The target is an ATPase from the TACK group of archaea, possibly just one domain of it.

Target sequence: MVVKVVKRNGSVEEFAREKLVTSILKTGSDLCTARELAEEVERHFAGRDEVKSEEIRSKVLELLKEKDVRLYENWIVYDRAVKKRL

Starting binder: DDFDWSELFNPDVMRFFVKVFVETFEYFRWALENGRLGDDARDLYDEAREFWREFRKAYRDDRVDERLFRRMIRYLDRMMRILESPYGDDWDL

Structure prediction before any mutation:
Amino acid sequence: MVVKVVKRNGSVEEFAREKLVTSILKTGSDLCTARELAEEVERHFAGRDEVKSEEIRSKVLELLKEKDVRLYENWIVYDRAVKKRL
Amino acid sequence: DDFDWSELFNPDVMRFFVKVFVETFEYFRWALENGRLGDDARDLYDEAREFWREFRKAYRDDRVDERLFRRMIRYLDRMMRILESPYGDDWDL
Repeated sequence: MVVKVVKRNGSVEEFAREKLVTSILKTGSDLCTARELAEEVERHFAGRDEVKSEEIRSKVLELLKEKDVRLYENWIVYDRAVKKRL
Repeated sequence: DDFDWSELFNPDVMRFFVKVFVETFEYFRWALENGRLGDDARDLYDEAREFWREFRKAYRDDRVDERLFRRMIRYLDRMMRILESPYGDDWDL
């Protein structure tokens, strides 16, 4: 079970599955799918005391591509429209 | 600000964001009804519900302009932030 998430700015906070669920919703996935993917990510990092948020992002994107590459592409569209990330 | 909304303002991108909005709004409602959000969330829920009524009519009638599309995106972002707020700041995933 992951205890802490280390963010890009170096700050640390508690791991919360619901943040993963919320992030995955931006792909247009329904809530059931978002929760299933979040659980898989959490299982992947089980046993870690700390995980960088960038590691979480990488794993989520990997699972999205594996499940349906269009979900991965949707994540990128959302980043451009909402977070203005390229 | 380098962001160009016109690249995203097309039927396919709009259809995608409509899906995201609906799923997010349903999750927001569930979270609010189950006491998972703070008191500030009710005001946003009421605003977003009224906005969605207006947006849905425009969307059905093919009358969504860029201004209305940007408002939908802003409500979506606001709901996402509140859904995450009980669990700390944004992880910036």

All the structures and binding outcomes here come from computation, and none has been measured.

Q: Is binding predicted to be tighter or looser after the binder swaps Phe17→Trp/Leu83→Met/Gly88→Gln?

A: Looser than for the parent, meaning the best design so far. In the parent, Phe17 of helix 2 lies against target Val77, Tyr78 and Ala81, Leu83 of helix 4 meets target Thr22, and the backbone of loop residue Gly88 hydrogen-bonds to target Lys19. The mutant cannot be placed reliably. Added bulk or lost loop flexibility could be responsible, but the swaps cannot be separated.

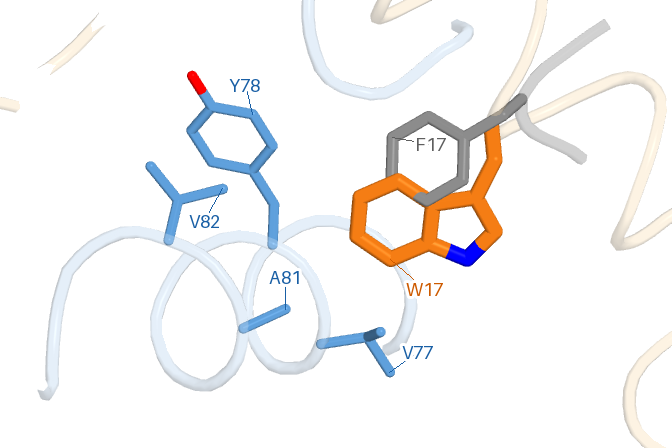
Phe17→Trp beside target Val77, Tyr78, Ala81 and Val82, with the old side chain gray, the new one orange and target residues blue. In every panel, a dashed line is a polar contact in that particular model; the text counts only contacts that most of the models share.

Q: What does Glu84→Asn do to the predicted strength of the complex?

A: Nothing notable, so the parent stays. This helix 4 position trades contact with target Thr22 for target Lys19. Nearby, binder Tyr87 leaves target Ala16 and Glu18, and binder Gly88 loses its bond to target Lys19. The negative charge here appears dispensable.

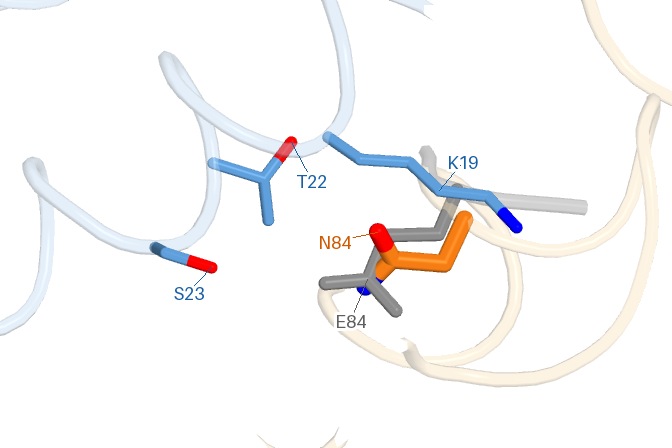
Glu84→Asn with target Lys19, Thr22 and Ser23.

Q: How would binding be expected to shift if the binder took on Glu23→Asn?

A: It would probably strengthen, and this mutant becomes the parent. Glu23, in helix 2, sits against target Asp30, one acid beside another. Asparagine is neutral and hydrogen-bonds to the backbone of target Gly28. Relief of repulsion is a plausible reason for the gain, which comes even though binder Trp91 loses touch with target Leu20.

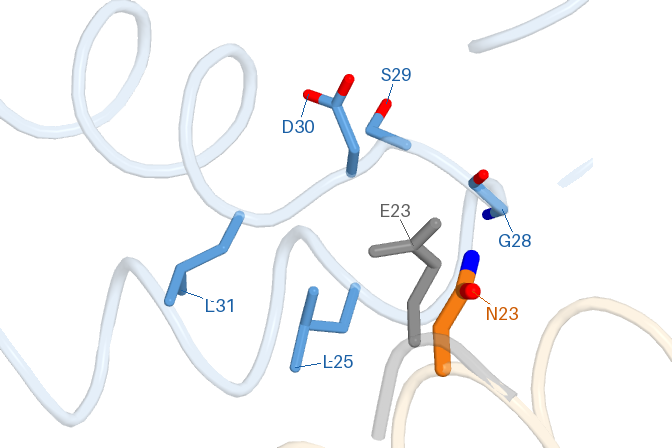
Glu23→Asn near target Gly28, Ser29 and Asp30.

Q: How does the Ile73→Tyr/Trp91→Phe mutant bind in the model, compared with the parent?

A: Far more weakly, with no dependable placement. Ile73 of helix 4 only grazes target Val82. Trp91, in the tail, nestles among target Val5, Lys7, Phe15, Ala16, Lys19 and Ile56 and hydrogen-bonds to target Glu13. Phenylalanine is smaller and has no ring NH to donate, making that swap the likelier culprit, though the larger tyrosine may contribute.

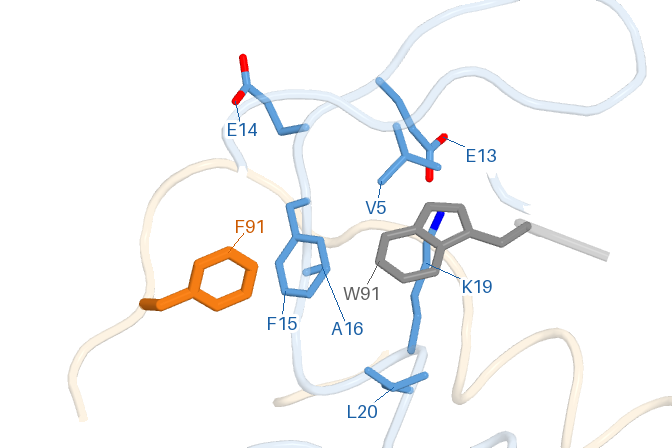
Trp91→Phe, laid onto the parent's pose, with target Val5, Glu13, Phe15, Ala16 and Lys19.

Q: Is the Phe3→Ile/Tyr27→Trp mutant predicted to lose affinity for the target?

A: Yes, and the parent is kept. Near the binder's N-terminus, Ile3 retains target Ala81 and Lys84 but loses the contact Phe3 makes with target Arg80. In helix 2, Tyr27 rests on target Leu25 and Leu31 and hydrogen-bonds to target Glu18. Tryptophan bonds to target Thr22 instead and also reaches target Val21 and Arg35. That wider footprint evidently does not guarantee a better complex.

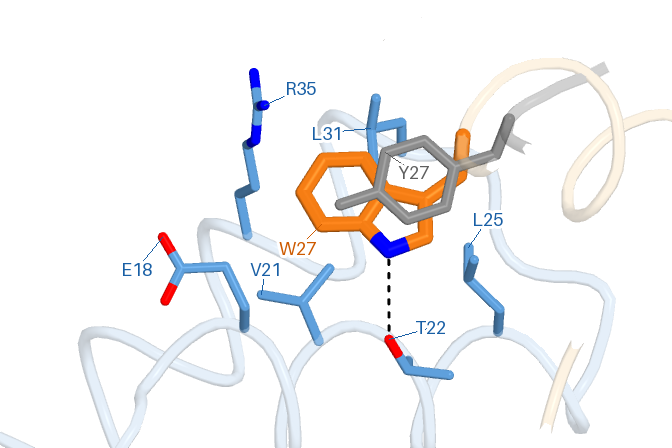
Tyr27→Trp among target Glu18, Val21, Thr22, Leu25, Leu31 and Arg35.

Q: Tighter or looser predicted binding after Tyr27→Glu/Asp89→Gly?

A: Looser, so neither swap is kept. Glu27 gives up the tyrosine's contacts with target Leu25 and Leu31 and brings a negative charge close to target Glu18, a likely penalty. In the tail, Gly89 keeps a backbone bond to target Lys19 but loses the aspartate's salt bridge to target Lys7 and backbone bond to target Glu13. The pairing leaves each swap's share uncertain.

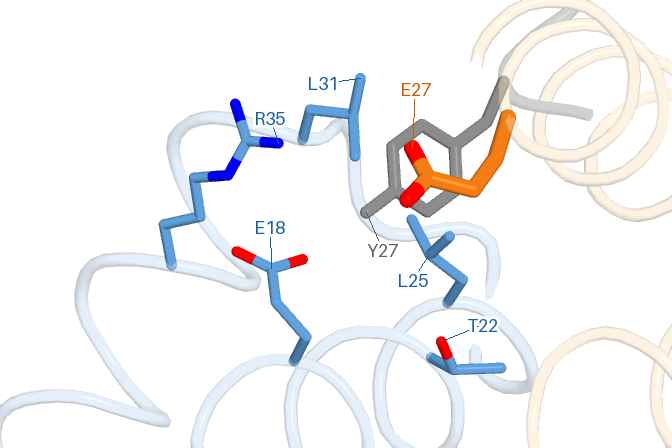
Tyr27→Glu with target Glu18, Leu25 and Leu31.

Q: What does Phe3→Tyr/Asp61→Ala/Met80→Ile do to the strength of the modelled complex?

A: It weakens it, and the parent stands. Tyr3 exchanges packing against target Arg80, Ala81 and Lys84 for a hydrogen bond to the backbone of target Arg85. Position 61, in helix 3, has no lasting target contact either way. In helix 4, the branched Ile80 meets target Lys26 in place of Thr22 and Leu25, while binder Leu76 and Asp77 come off target Tyr78 and Val82. Lost packing may outweigh the new polar contacts.

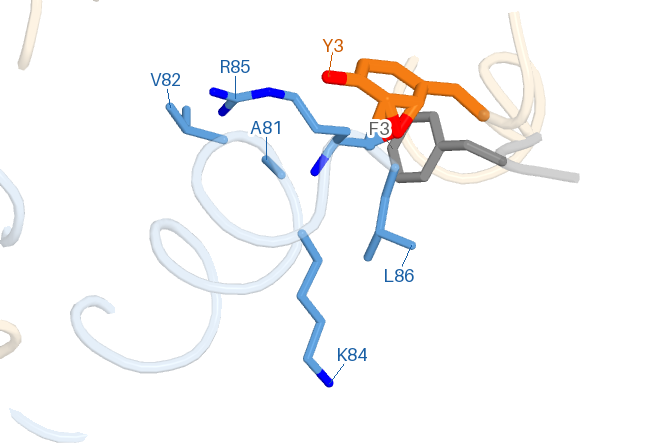
Phe3→Tyr, with the parent laid onto the new pose, near target Ala81, Lys84 and Arg85.

Q: How would predicted binding shift if the binder took on Phe17→His/Leu76→Met?

A: It would likely weaken a great deal, and the mutant finds no trustworthy position on the target. In the parent, Phe17 covers target Val77, Tyr78, Ala81 and Val82, and Leu76 of helix 4 also leans on target Tyr78. A polar histidine probably suits this hydrophobic patch poorly. Neither histidine nor tryptophan is tested alone, but both results fit a preference for phenylalanine.

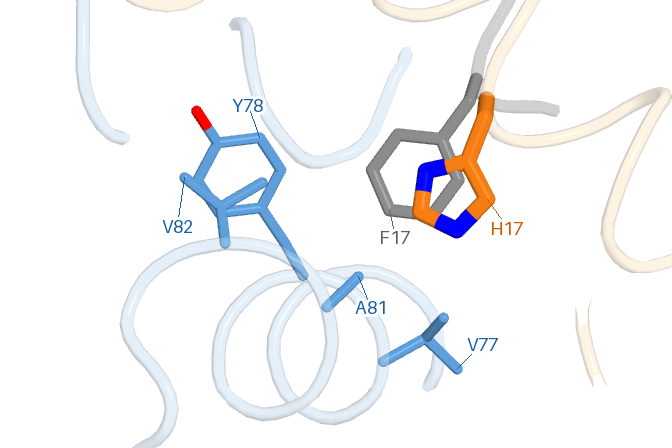
Phe17→His against target Val77, Tyr78, Ala81 and Val82.

Q: Compared with the parent, how is the Leu83→Ile/Leu93→Gln mutant expected to bind?

A: More weakly. Ile83 still meets target Thr22, so the larger change is at the binder's last residue. Leu93 tucks against target Ser53, Ile56, Arg57 and Trp75, with backbone bonds to target Lys26 and Arg85, whereas Gln93 merely brushes target Arg8. Losing this hydrophobic anchor is the likelier cause, although binder Met80 and Glu84 also leave target Thr22.

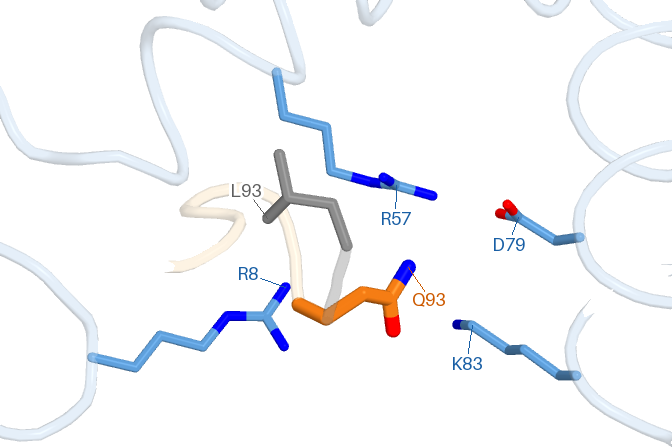
Leu93→Gln, with the parent laid onto the new pose, near target Arg8, Arg57, Asp79 and Lys83.

Q: Does the Leu8→Ile/Phe16→Pro/Glu84→Asn mutant lose predicted affinity?

A: Yes, a great deal, and its docking becomes uncertain. In the parent, Leu8 of helix 1 touches target Ala81, and Phe16 of helix 2 spans target Lys26, Thr27, Asn74 and Val77. Proline removes that ring and tends to disrupt helices, so it is the main suspect. Glu84→Asn made little difference alone, while Leu8→Ile is not isolated.

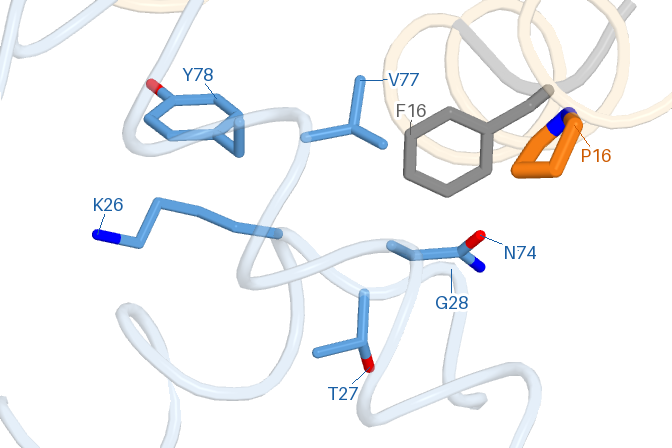
Phe16→Pro with target Lys26, Thr27, Asn74 and Val77.

Q: After Val20→Tyr, is computed binding tighter or looser?

A: Much looser, with no credible bound arrangement. Val20 sits in helix 2 against target Lys26. As the only swap, tyrosine accounts for the loss, probably because a large ring with a polar tip does not fit a spot suited to a small hydrophobic side chain.

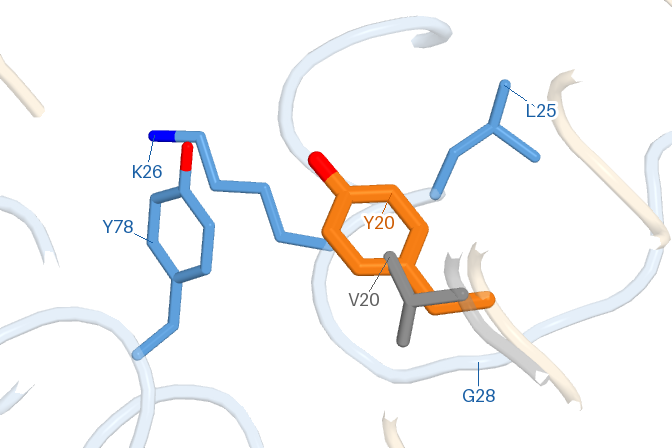
Val20→Tyr near target Leu25, Lys26, Gly28 and Tyr78.

Q: What is Val20→Gln/Thr24→Asn/Asp92→Ser predicted to do to the strength of the complex?

A: Weaken it sharply, leaving no reliable pose. Glutamine, like tyrosine, is longer and more polar than Val20. Thr24, also in helix 2, only skims target Leu25. In the tail, Asp92 forms salt bridges with target Arg8 and Arg85, which neutral serine cannot make. Positions 20 and 92 both offer plausible explanations.

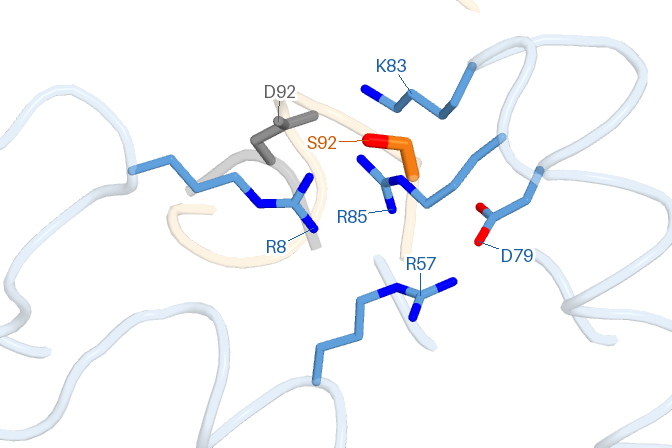
Asp92→Ser, laid onto the parent's pose, with target Arg8, Arg57 and Arg85.

Q: If the binder took on Glu7→Lys, how would modelled binding shift?

A: It would probably not shift, and the parent remains. Glu7, in helix 1, forms a salt bridge with target Arg80, while lysine makes no persistent target contact. Since reversing the charge costs so little, this bridge seems to be a minor contributor.

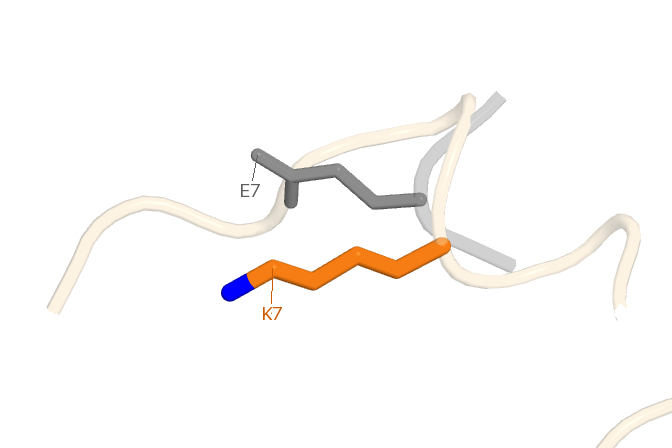
Glu7→Lys, with the parent laid onto the new pose and no target residue close enough to draw.

Q: How does the Asp2→Asn/Asp89→Gly mutant compare with the parent in predicted binding?

A: It binds more tightly and becomes the parent. Position 2 has no stable target contact before or after. Gly89 again gives up target Lys7 and Glu13 while holding target Lys19. Elsewhere, binder Phe16 gains target Gly28, binder Glu26 reaches target Leu31 and binder Glu84 pairs with target Lys26, though binder Asn23 loses its hydrogen bond. A more flexible tail might help, but neither swap can claim the credit alone. The result does point to Tyr27→Glu as the trouble in the earlier pairing.

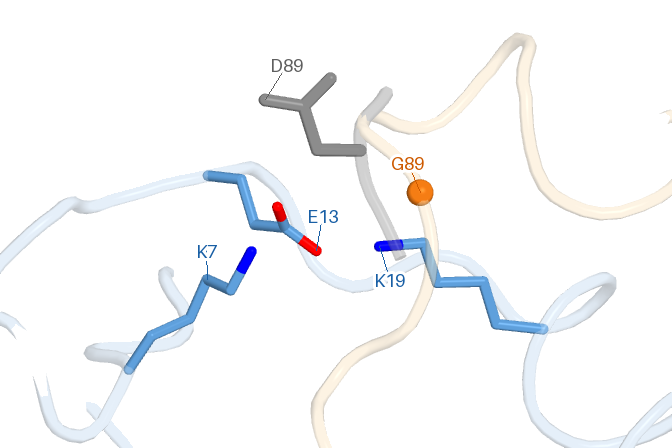
Asp89→Gly with target Lys7, Glu13 and Lys19.

Q: Is the Glu7→Leu mutant expected to lose affinity?

A: Yes, so it is set aside. In this parent Glu7 has no regular target partner, and leucine only grazes target Ala81. Binder Phe3 and Leu8 lose their contacts with target Arg80 and Ala81, respectively, while the tail gains bonds to target Arg85 and binder Asn23 recovers target Gly28. These mixed changes do not clearly explain the loss.

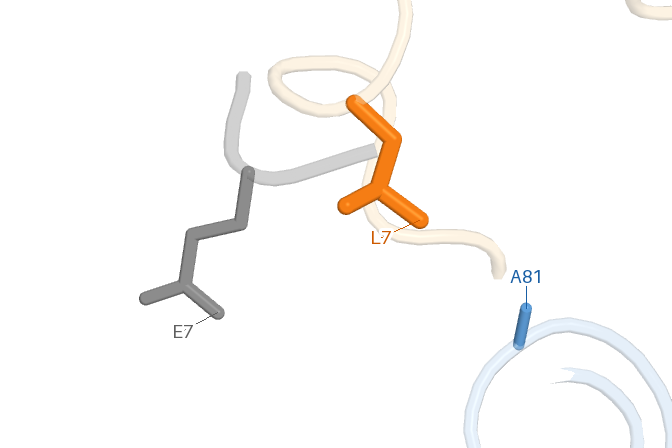
Glu7→Leu beside target Ala81.

Q: Tighter or looser binding in the model after Glu7→Leu/Trp30→Glu/Asp90→Ser?

A: Tighter, and all three swaps pass into the new parent. Trp30, in helix 2, makes only glancing contact with target Glu18 and Arg35, whereas glutamate forms a salt bridge with that arginine. In the tail, Ser90 drops the salt bridge to target Lys83 but keeps the backbone bond to target Lys7. Leu7 again just brushes target Ala81. Since it was unfavorable alone, the gain probably comes from the other swaps, with the new charge pair the most visible candidate.

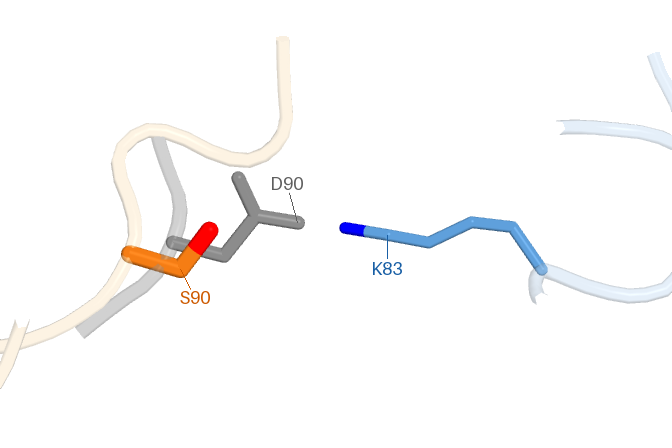
Asp90→Ser near target Lys83.

Q: What does Leu7→Phe/Glu30→Val/Tyr87→Trp do to the computed strength of the complex?

A: It weakens it, and the parent is retained. Phe7 touches target Ala81 as lightly as leucine does. In the tail, Trp87 reproduces the tyrosine's contacts with target Ala16, Glu18 and Lys19. Val30 loses the salt bridge to target Arg35, which supports the value of that pair without proving it.

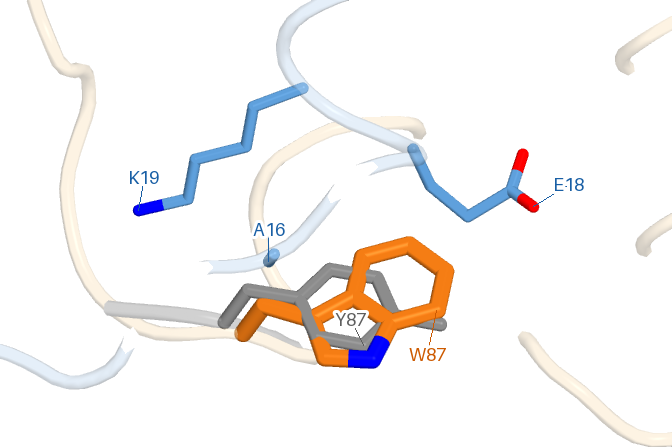
Tyr87→Trp with target Ala16, Glu18 and Lys19.

The best design carries Asp2→Asn/Glu7→Leu/Glu23→Asn/Trp30→Glu/Asp89→Gly/Asp90→Ser. It is predicted to bind far better than the starting binder, and its interface is modelled with confidence.

Final binder: DNFDWSLLFNPDVMRFFVKVFVNTFEYFREALENGRLGDDARDLYDEAREFWREFRKAYRDDRVDERLFRRMIRYLDRMMRILESPYGGSWDL

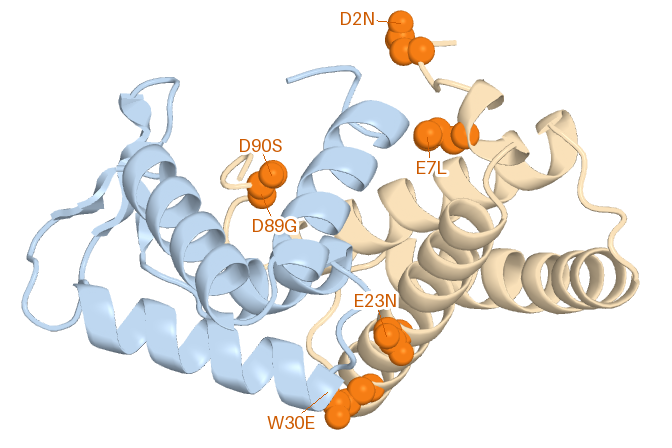
The final complex, with the target pale blue, the binder pale orange and side chains that differ from the start as orange spheres.

The predictions favor a hydrophobic center: binder Phe16 and Phe17 over the target helix bearing Val77, Tyr78 and Ala81, a small Val20 against target Lys26, and binder Met80 between target Thr22, Lys26 and Tyr78. They favor tyrosine at binder position 27, over target Leu25 and Leu31, and a tail anchored by Trp91 near target Phe15 and Leu93 near target Trp75, with binder Asp92 paired to target Arg8. Apart from Val20, these preferences rest on contacts and combined swaps.

Around that center, the predictions favor neutral asparagine at binder position 23, beside target Asp30, and probably glutamate at binder position 30, facing target Arg35. Binder positions 7, 84, 89 and 90 can do without their acids, though the replacement and its context matter. They disfavor bulk at binder position 20, proline at 16, polar replacements for the hydrophobic anchors, and acids placed against target Glu18 or Asp30.